Scientist: The target is a putative pre-16S rRNA nuclease from Actinomycetota: MAEFRRGVRLGIDVGRARVGVARCDPDGMLAVPVETVPRSDESIARILAIAAEYEPLEYVVGLPLNLRGEDTPSTADARAFAAELAARAGAPVRLVDERLSTVTAHAALRQSGRSQKGSRSMVDQVAAVVLLQHAVDSEKRTGSPAGELVPLDQE

The starting binder is: SFYELAQLMMKTYIEMAKVLKPKEKREALRYFIEAYKTQDIPESVKKDYIKMLKMMLKIIKDAIANGEDEDPDEEEVEELEEEIEEEENQ

Here is the predicted structure of the unmutated complex.
């Protein structure tokens, strides 16, 4: 009965210094890196400019929880970012638990010290790819959207 | 399956930036070009797949341009670029 919703989606990995952006095809077959955006008061404007080309069905924002599923300062930051995005985007925003989808990619990249040049930008984008791919794979498996919907401002 | 190919592609992209030697990077890119030509790639992702091939090529070309490639093979890089363009134009 439930069915995978077809449409482009953007994946967002929110960091203190940088924001990684990824997108997937309408069938959720391949998530790809798009851009690393500097974290600033212009970050969301840049994300919206990227989104204008793709007209996404929704945004998927990673929610960094600790291993016990508890909020951290990074969690609060990601929620605030997602709320501002939701208020401005014109499409739904979902927060997706990063504990299961990003652990391997982040751990592998963080443990590698071979090249530091450019790798931070790549790490952020790949983190966004991993969380996005996990979210679409979850929806295909369960028939339900992954994560939690960010509420819109009630004014 | 295409899902498995996509996962391998993303893992390899990470490795190209960090740990693969220059020859291994070129071999990896050649592998994914060949997979595009020989496997049943869903039409809806062909454009994105080509984009990933170009991003892999960029890693290789940037390393050469920055003097970081200890074993450059510019003839092979040109061949790989031509193959990607050929597939894009189909």
């Amino acid at each position: 009965m439930a069915e995978f919703r077809r449409g482009v989606r953007l994946g967002i990995d929110v960091g203190r210094a940088r924001v990684g952006v990824a997108r997937c095809d309408p069938d959720g077959m391949l998530a790809v890196p798009v851009e690393t955006v500097p974290r600033s008061d212009e970050s969301i404007a840049r994300i919206l400019a990227i989104a204008a080309e793709y007209e996404p069905l929704e945004y998927v924002v990673g929610l960094p929880l600790n291993l016990r599923g508890e909020d951290t300062p990074s969690t609060a930051d990601a929620r605030a970012f997602a709320a501002e995005l939701a208020a401005r985007a014109g499409a739904p925003v979902r927060l997706v638990d990063e504990r299961l989808s990003t652990v391997t990619a982040h751990a592998a990249l963080r443990q590698s010290g071979r090249s530091q040049k450019g790798s931070r930008s790549m790490v952020d984008q790949v983190a966004a790819v991993v969380l996005l791919q996990h979210a679409v794979d979850s929806e295909k498996r369960t028939g339900s959207p992954a994560g939690e919907l960010v509420p819109l401002d009630q004014e | 399956s295409f899902y498995e190919l996509a996962q391998l592609m993303m893992k390899t992209y990470i490795e190209m930036a960090k740990v693969l030697k220059p020859k291994e990077k070129r071999e990896a890119l050649r592998y994914f070009i060949e997979a595009y030509k020989t496997q049943d790639i869903p039409e809806s992702v062909k454009k994105d797949y080509i984009k990933m091939l170009k991003m892999m090529l960029k890693i290789i070309k940037d390393a050469i341009a920055n003097g970081e490639d200890e074993d450059p093979d510019e003839e092979e890089v040109e061949e790989l670029e031509e193959e990607i363009e050929e597939e894009e134009n189909q």

All structures and binding outcomes here are predicted rather than measured.

What does K18F do in the binder's first helix?

Colleague: Computed binding goes up. The starting binder cannot be placed reliably on the target, so there are no lysine contacts to compare. With F18 it settles into position, the ring lying against target residues L109, S112, S119, M122 and V123. That largely nonpolar patch probably suits an aromatic ring better than a charged lysine. This variant becomes the template, the design that further mutations build on.

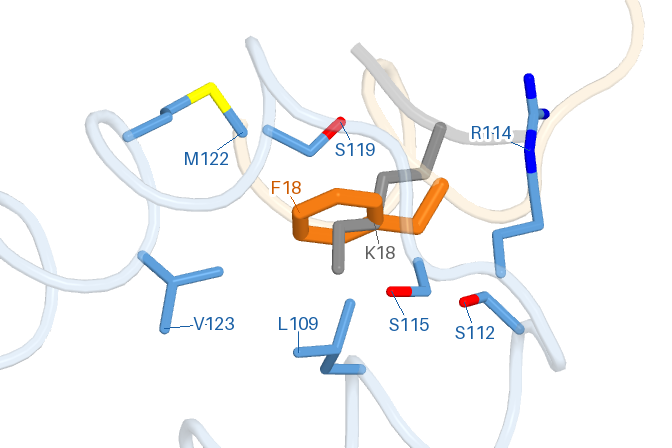
K18F near target L109, M122 and V123, with the old side chain gray, the new one orange and target residues blue. In every panel, a dashed line is a polar contact in that particular model; the description keeps to bonds found in a majority of the models.

Scientist: What about M52F, in the third helix?

Colleague: It ranks far worse. In the template, M52 rests against the target's V32 and P33, whereas the variant has no dependable binding position. A flexible methionine may fit where a broad, rigid ring cannot, even though both are hydrophobic. The template keeps M52.

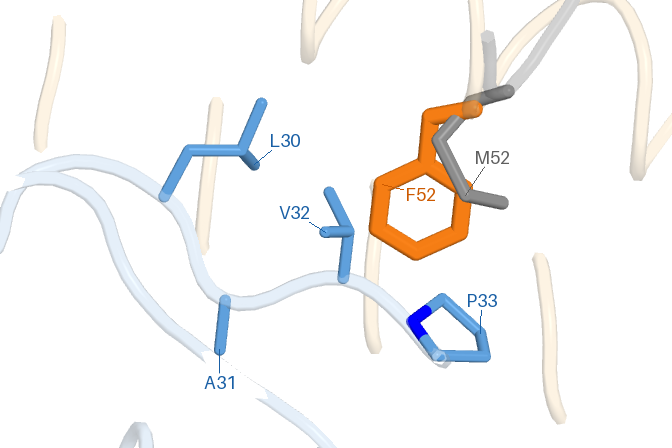
M52F beside target L30, A31, V32 and P33.

Scientist: How do Y13L, I14V and A17I fare together in the first helix?

Colleague: They are predicted to be harmless, with no real gain. Binder Y13 and A17 both meet target M122, and Y13 also meets V126, but neither replacement holds a steady contact. Binder I14 lies against target A108 and V126, while the smaller V14 only grazes V126 and V130. The binder also shifts: its Q7 hydrogen-bonds to the target's M29 backbone and its K11 forms a salt bridge with target D137, while its F2 and Y3 lose contacts. Gains and losses may cancel, and the template stays as it is.

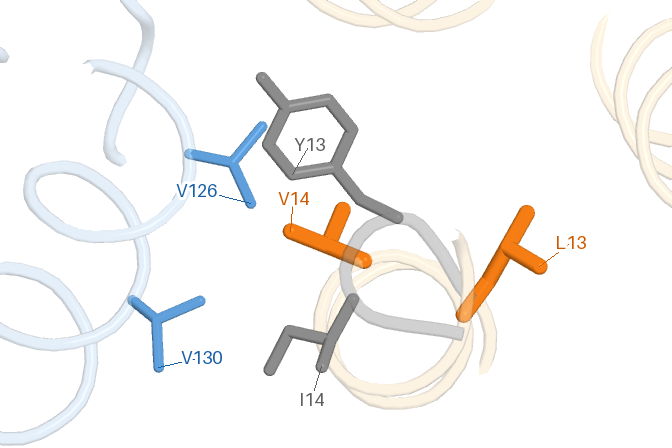
I14V and Y13L near target V126 and V130, with the old binder laid onto the new pose.

Scientist: And Y13R alone?

Colleague: The predicted effect is strongly negative. The binder's tyrosine covers target M122 and V126, and with arginine the complex becomes uncertain. Putting a charge against these nonpolar side chains probably costs it favorable interactions with water and offers little in return. Y13 stays.

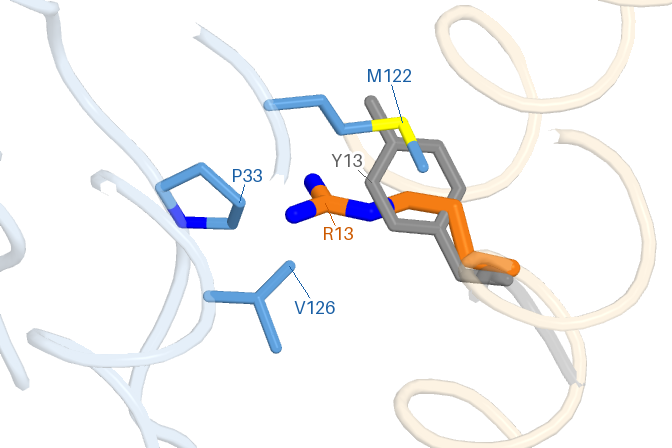
Y13R near target P33, M122 and V126, with the variant laid onto the template's pose.

Scientist: What happens with M55F in the third helix?

Colleague: It ranks better. Binder M55 contacts only P33 on the target, while F55 reaches M122 and Q125 as well. The ring seems to have room here to bridge a target strand and helix. The binder repositions, so that its Q7 hydrogen-bonds to target D137, its M10 trades target V126 for Q133, and its Y13 trades target M122 for V129. M55F joins the template.

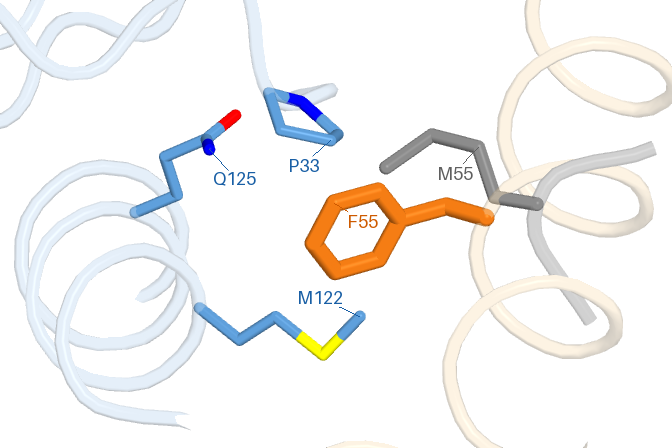
M55F with target P33, M122 and Q125.

Scientist: One turn along that helix, what does I59V do?

Colleague: Computed binding goes down. Both side chains sit against target M122, so the contacts alone do not explain the drop. Valine is one carbon smaller and may cover the methionine less fully. The template retains I59.

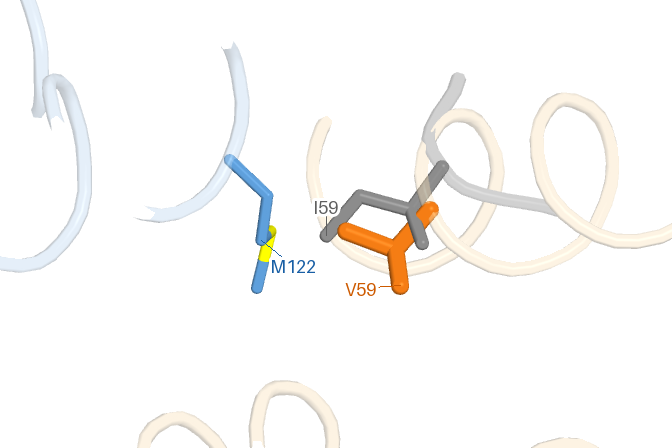
I59V next to target M122.

Scientist: Suppose M10I and I14V are combined in the first helix?

Colleague: The pair is predicted to be helpful. Binder position 10 keeps its contact with target Q133 and exchanges V129 for L30. Position 14 goes from resting on target V103, H106 and V130 to lightly brushing V126 and V130. Compact, branched side chains may let this helix sit more comfortably, but neither mutation appears alone, so neither can take the credit. Both are carried forward.

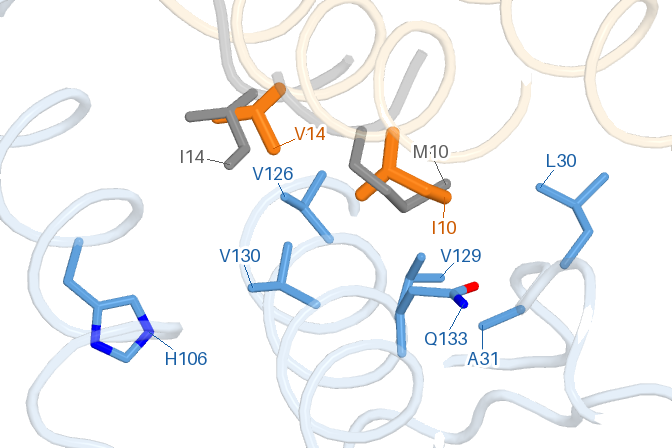
M10I and I14V among target L30, H106, V126, V129, V130 and Q133.

Scientist: What about Y3E with Y13K, in the same helix?

Colleague: Computed binding drops sharply. Binder Y3 only skims target D137, and E3 has no lasting contact. K13 meets the same target residues as the tyrosine, V126 and V129, but brings a charge to two valines. Nearby, the binder's M9 and I10 lose target L30 while its F2 picks it up. Given Y13R, the charge at 13 is the likelier cause, though Y3E may contribute. Neither is kept.

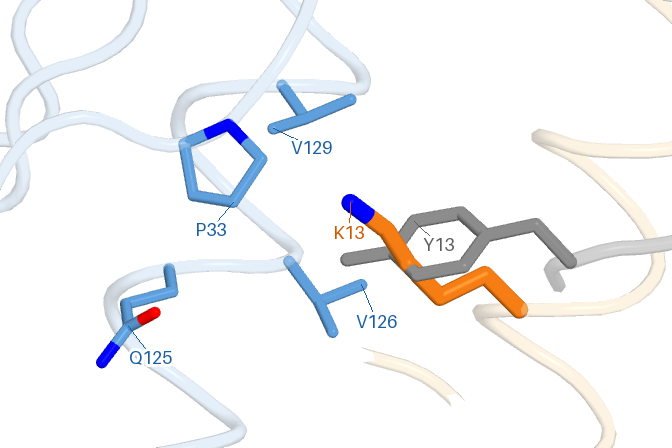
Y13K beside target P33, Q125, V126 and V129.

Scientist: How does K51V in the third helix compare?

Colleague: Its predicted effect is positive. Binder K51 sits close to target R23, putting two positive charges together. Valine removes that pairing and rests against target V32, so it plausibly replaces repulsion with a hydrophobic contact. The binder's I10 also gains target V129, and its Y13 gains target P33. V51 enters the template.

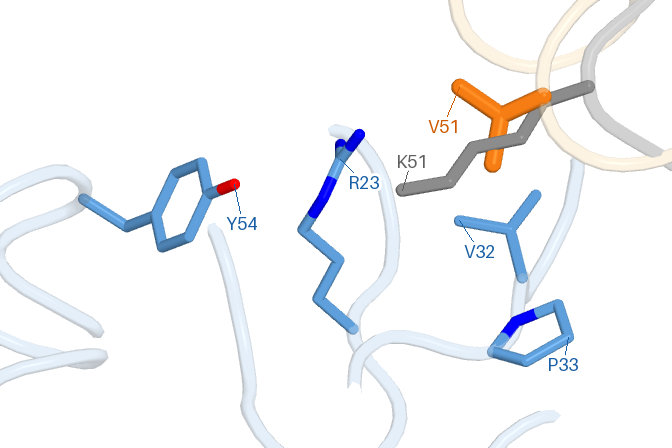
K51V near target R23, V32 and P33.

Scientist: Back in the first helix, what comes of A17W?

Colleague: It ranks worse. The alanine contacts only target M122, while tryptophan spreads over S119, M122, V123 and V126, and the binder's F18, F55 and K58 add contacts too. Those additions do not account for the decline. Perhaps so large a ring crowds the interface, since touching more of the target need not mean fitting it better. A17 remains.

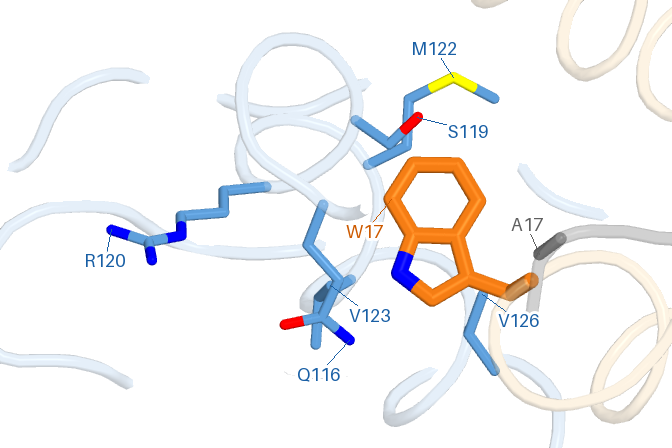
A17W with target S119, M122, V123 and V126.

Scientist: And the combination of Y13L, P42I and I59F?

Colleague: Computed binding rises. In the binder's first helix, L13 keeps target V126 but gives up the tyrosine's contacts with P33 and V129. In the binder's loop, I42 touches target M29 more lightly than proline does. In the third helix, F59 keeps target M122 and adds V126. Binder F55 also gains those two residues, and binder M52 gains target L30. The third helix may be seating more closely, but the benefit belongs to the set, and all three go into the template.

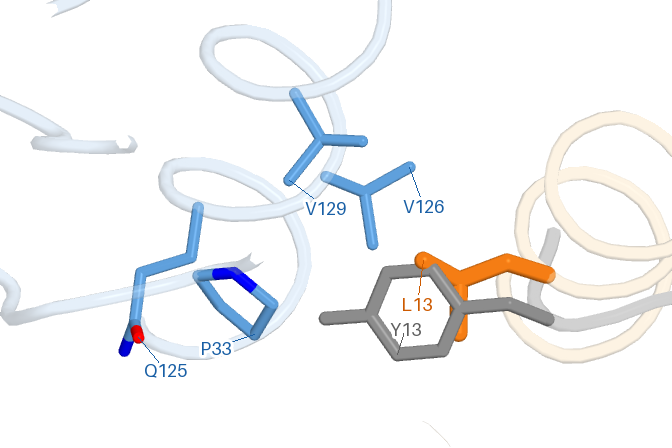
Y13L near target P33, Q125, V126 and V129.

Scientist: What does A17V do on this template?

Colleague: It ranks about the same. Binder A17 now has only a glancing contact with target V123, while valine lies against both L109 and V123. The neighboring binder F18 gains target A108, L109 and S112 but loses V103, and the binder's M9 and V14 also lose contacts. This looks like a rearrangement with no net benefit, and the template keeps alanine.

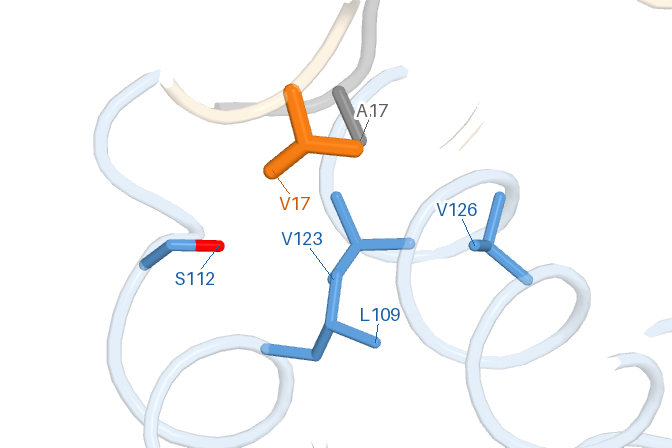
A17V beside target L109, S112, V123 and V126.

Scientist: How about A6Y, V51Y and F55M together?

Colleague: They are predicted to be very harmful. In the template, first-helix A6 just reaches target M29 and L30, V51 meets target V32, and F55 spans target P33, M122, Q125 and V126. The variant cannot be positioned with any confidence. Undoing M55F probably costs something, but earlier templates hold a pose with M55, so crowding by the new tyrosines may matter too. None is adopted.

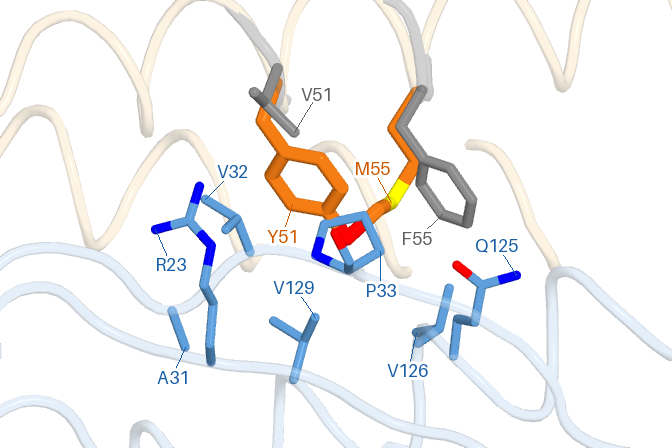
F55M and V51Y near target R23, V32, P33 and Q125, with the variant laid onto the template's pose.

Scientist: What is the effect of Y49F in the third helix?

Colleague: Computed binding is essentially unchanged. Either ring makes only marginal contact with target L30, which suggests that the hydroxyl matters little to the interface. Binder V45 gains a contact with target D25, to no evident advantage. Y49 stays.

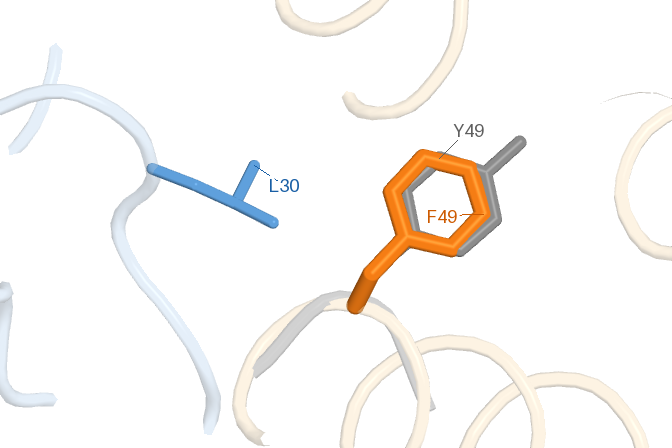
Y49F next to target L30.

Scientist: And F59L, further along that helix?

Colleague: It is predicted to be harmless. Leucine holds on to target M122 and lets go of V126, while binder E68 picks up target K117. The ring therefore seems dispensable. Taken with I59V, this suggests that the position favors a hydrophobic side chain larger than valine. With no gain, F59 remains.

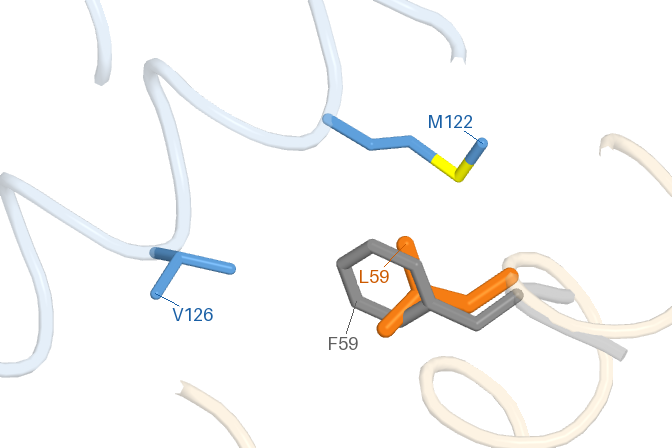
F59L with target M122 and V126.

Scientist: Next to it, K58E reverses a charge. What follows?

Colleague: The predicted effect is neutral. Binder K58 leans on target M122, presumably through its hydrocarbon stem, and the shorter glutamate scarcely reaches it. Binder M9 also loses target L30. Neither residue at 58 forms a salt bridge with the target, which may be why the sign of the charge matters little. The template keeps K58.

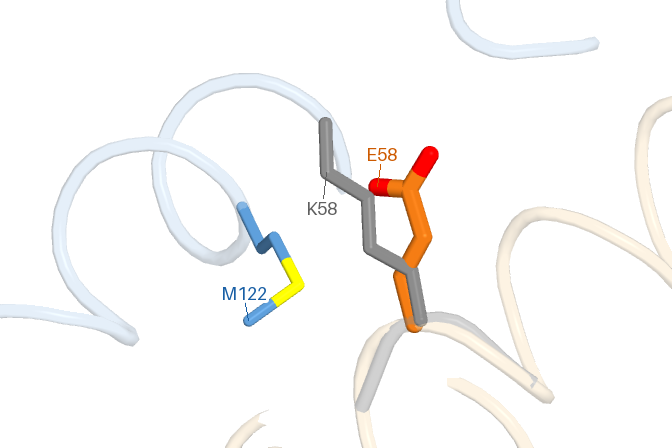
K58E beside target M122.

Scientist: What about F18Y in the first helix?

Colleague: It ranks roughly level with the template. Both rings contact target H106, R110 and V123, with tyrosine exchanging V103 for L109, and binder I10 adds target V130. The site appears to accommodate a hydroxyl without rewarding it. F18 is retained.

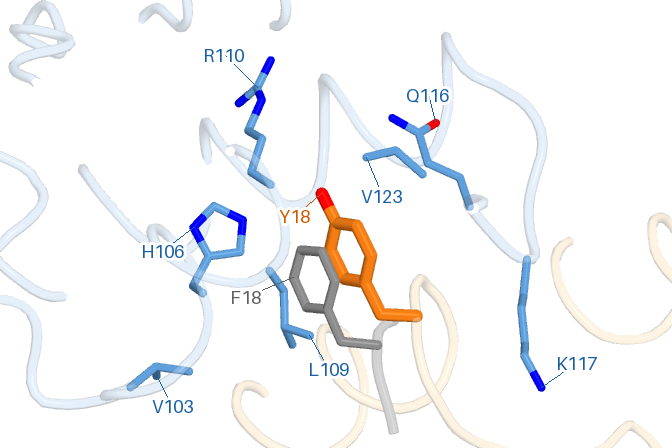
F18Y among target V103, H106, L109, R110 and V123.

Scientist: How do F55L and D62E fare in the third helix?

Colleague: Computed binding falls steeply. Binder F55 ties target P33 to M122, Q125 and V126, and binder D62 also rests against M122. With both replaced, no reliable arrangement emerges. Leucine may be too small to bridge that gap, which would agree with phenylalanine outranking methionine there, but the longer acid at 62 could share the blame. Both are left out.

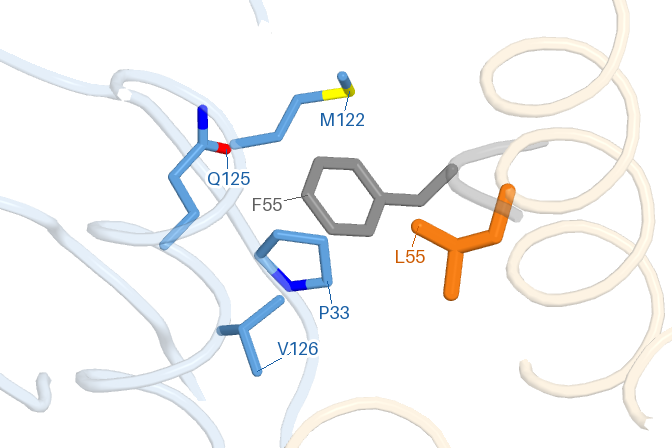
F55L near target P33, M122, Q125 and V126, with the variant laid onto the template's pose.

Scientist: Which design ranks best overall?

Colleague: The template carrying M10I, Y13L, I14V, K18F, P42I, K51V, M55F and I59F. It ranks far better than the start, and its interface is predicted with confidence. Its sequence is: SFYELAQLMIKTLVEMAFVLKPKEKREALRYFIEAYKTQDIIESVKKDYIVMLKFMLKFIKDAIANGEDEDPDEEEVEELEEEIEEEENQ

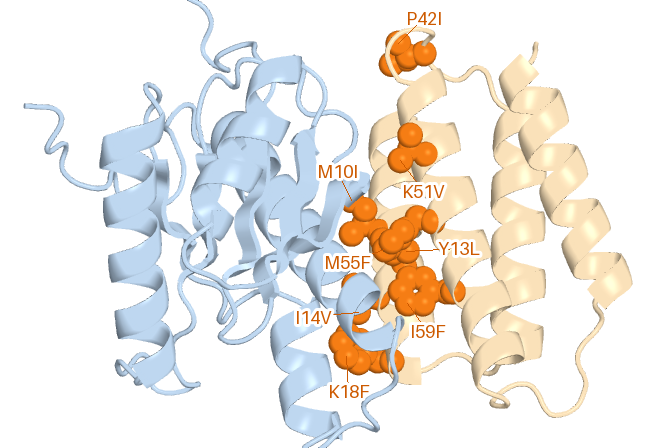
The whole final complex, with the target pale blue, the binder pale orange and side chains that differ from the start as orange spheres.

Scientist: So what does this target want from a binder?

Colleague: The predictions favor a mostly hydrophobic face built from two helices. On the binder's first helix, that means an aromatic ring at 18, phenylalanine or tyrosine, against target H106, R110 and V123. Modest nonpolar side chains accompany it: I10 on target L30, V129 and Q133, L13 on target V126, and V14 on target T102, V103 and H106.

On the third helix, they favor valine at 51 and a flexible methionine at 52 over the target's V32 region, phenylalanine at 55 between target P33 and the helix bearing M122, and a hydrophobic residue larger than valine at 59. Polar contacts flank this face, with binder Q7 hydrogen-bonding to target D137 and binder D48 forming a salt bridge with target R23, though D48 also lies near the like charge of target D25 and no variant tests either position.

The predictions disfavor positive charge at binder positions 13, 18 and 51, tryptophan at 17, phenylalanine at 52, and combinations that give up F55. They reward added bulk only where the target appears to have room for it.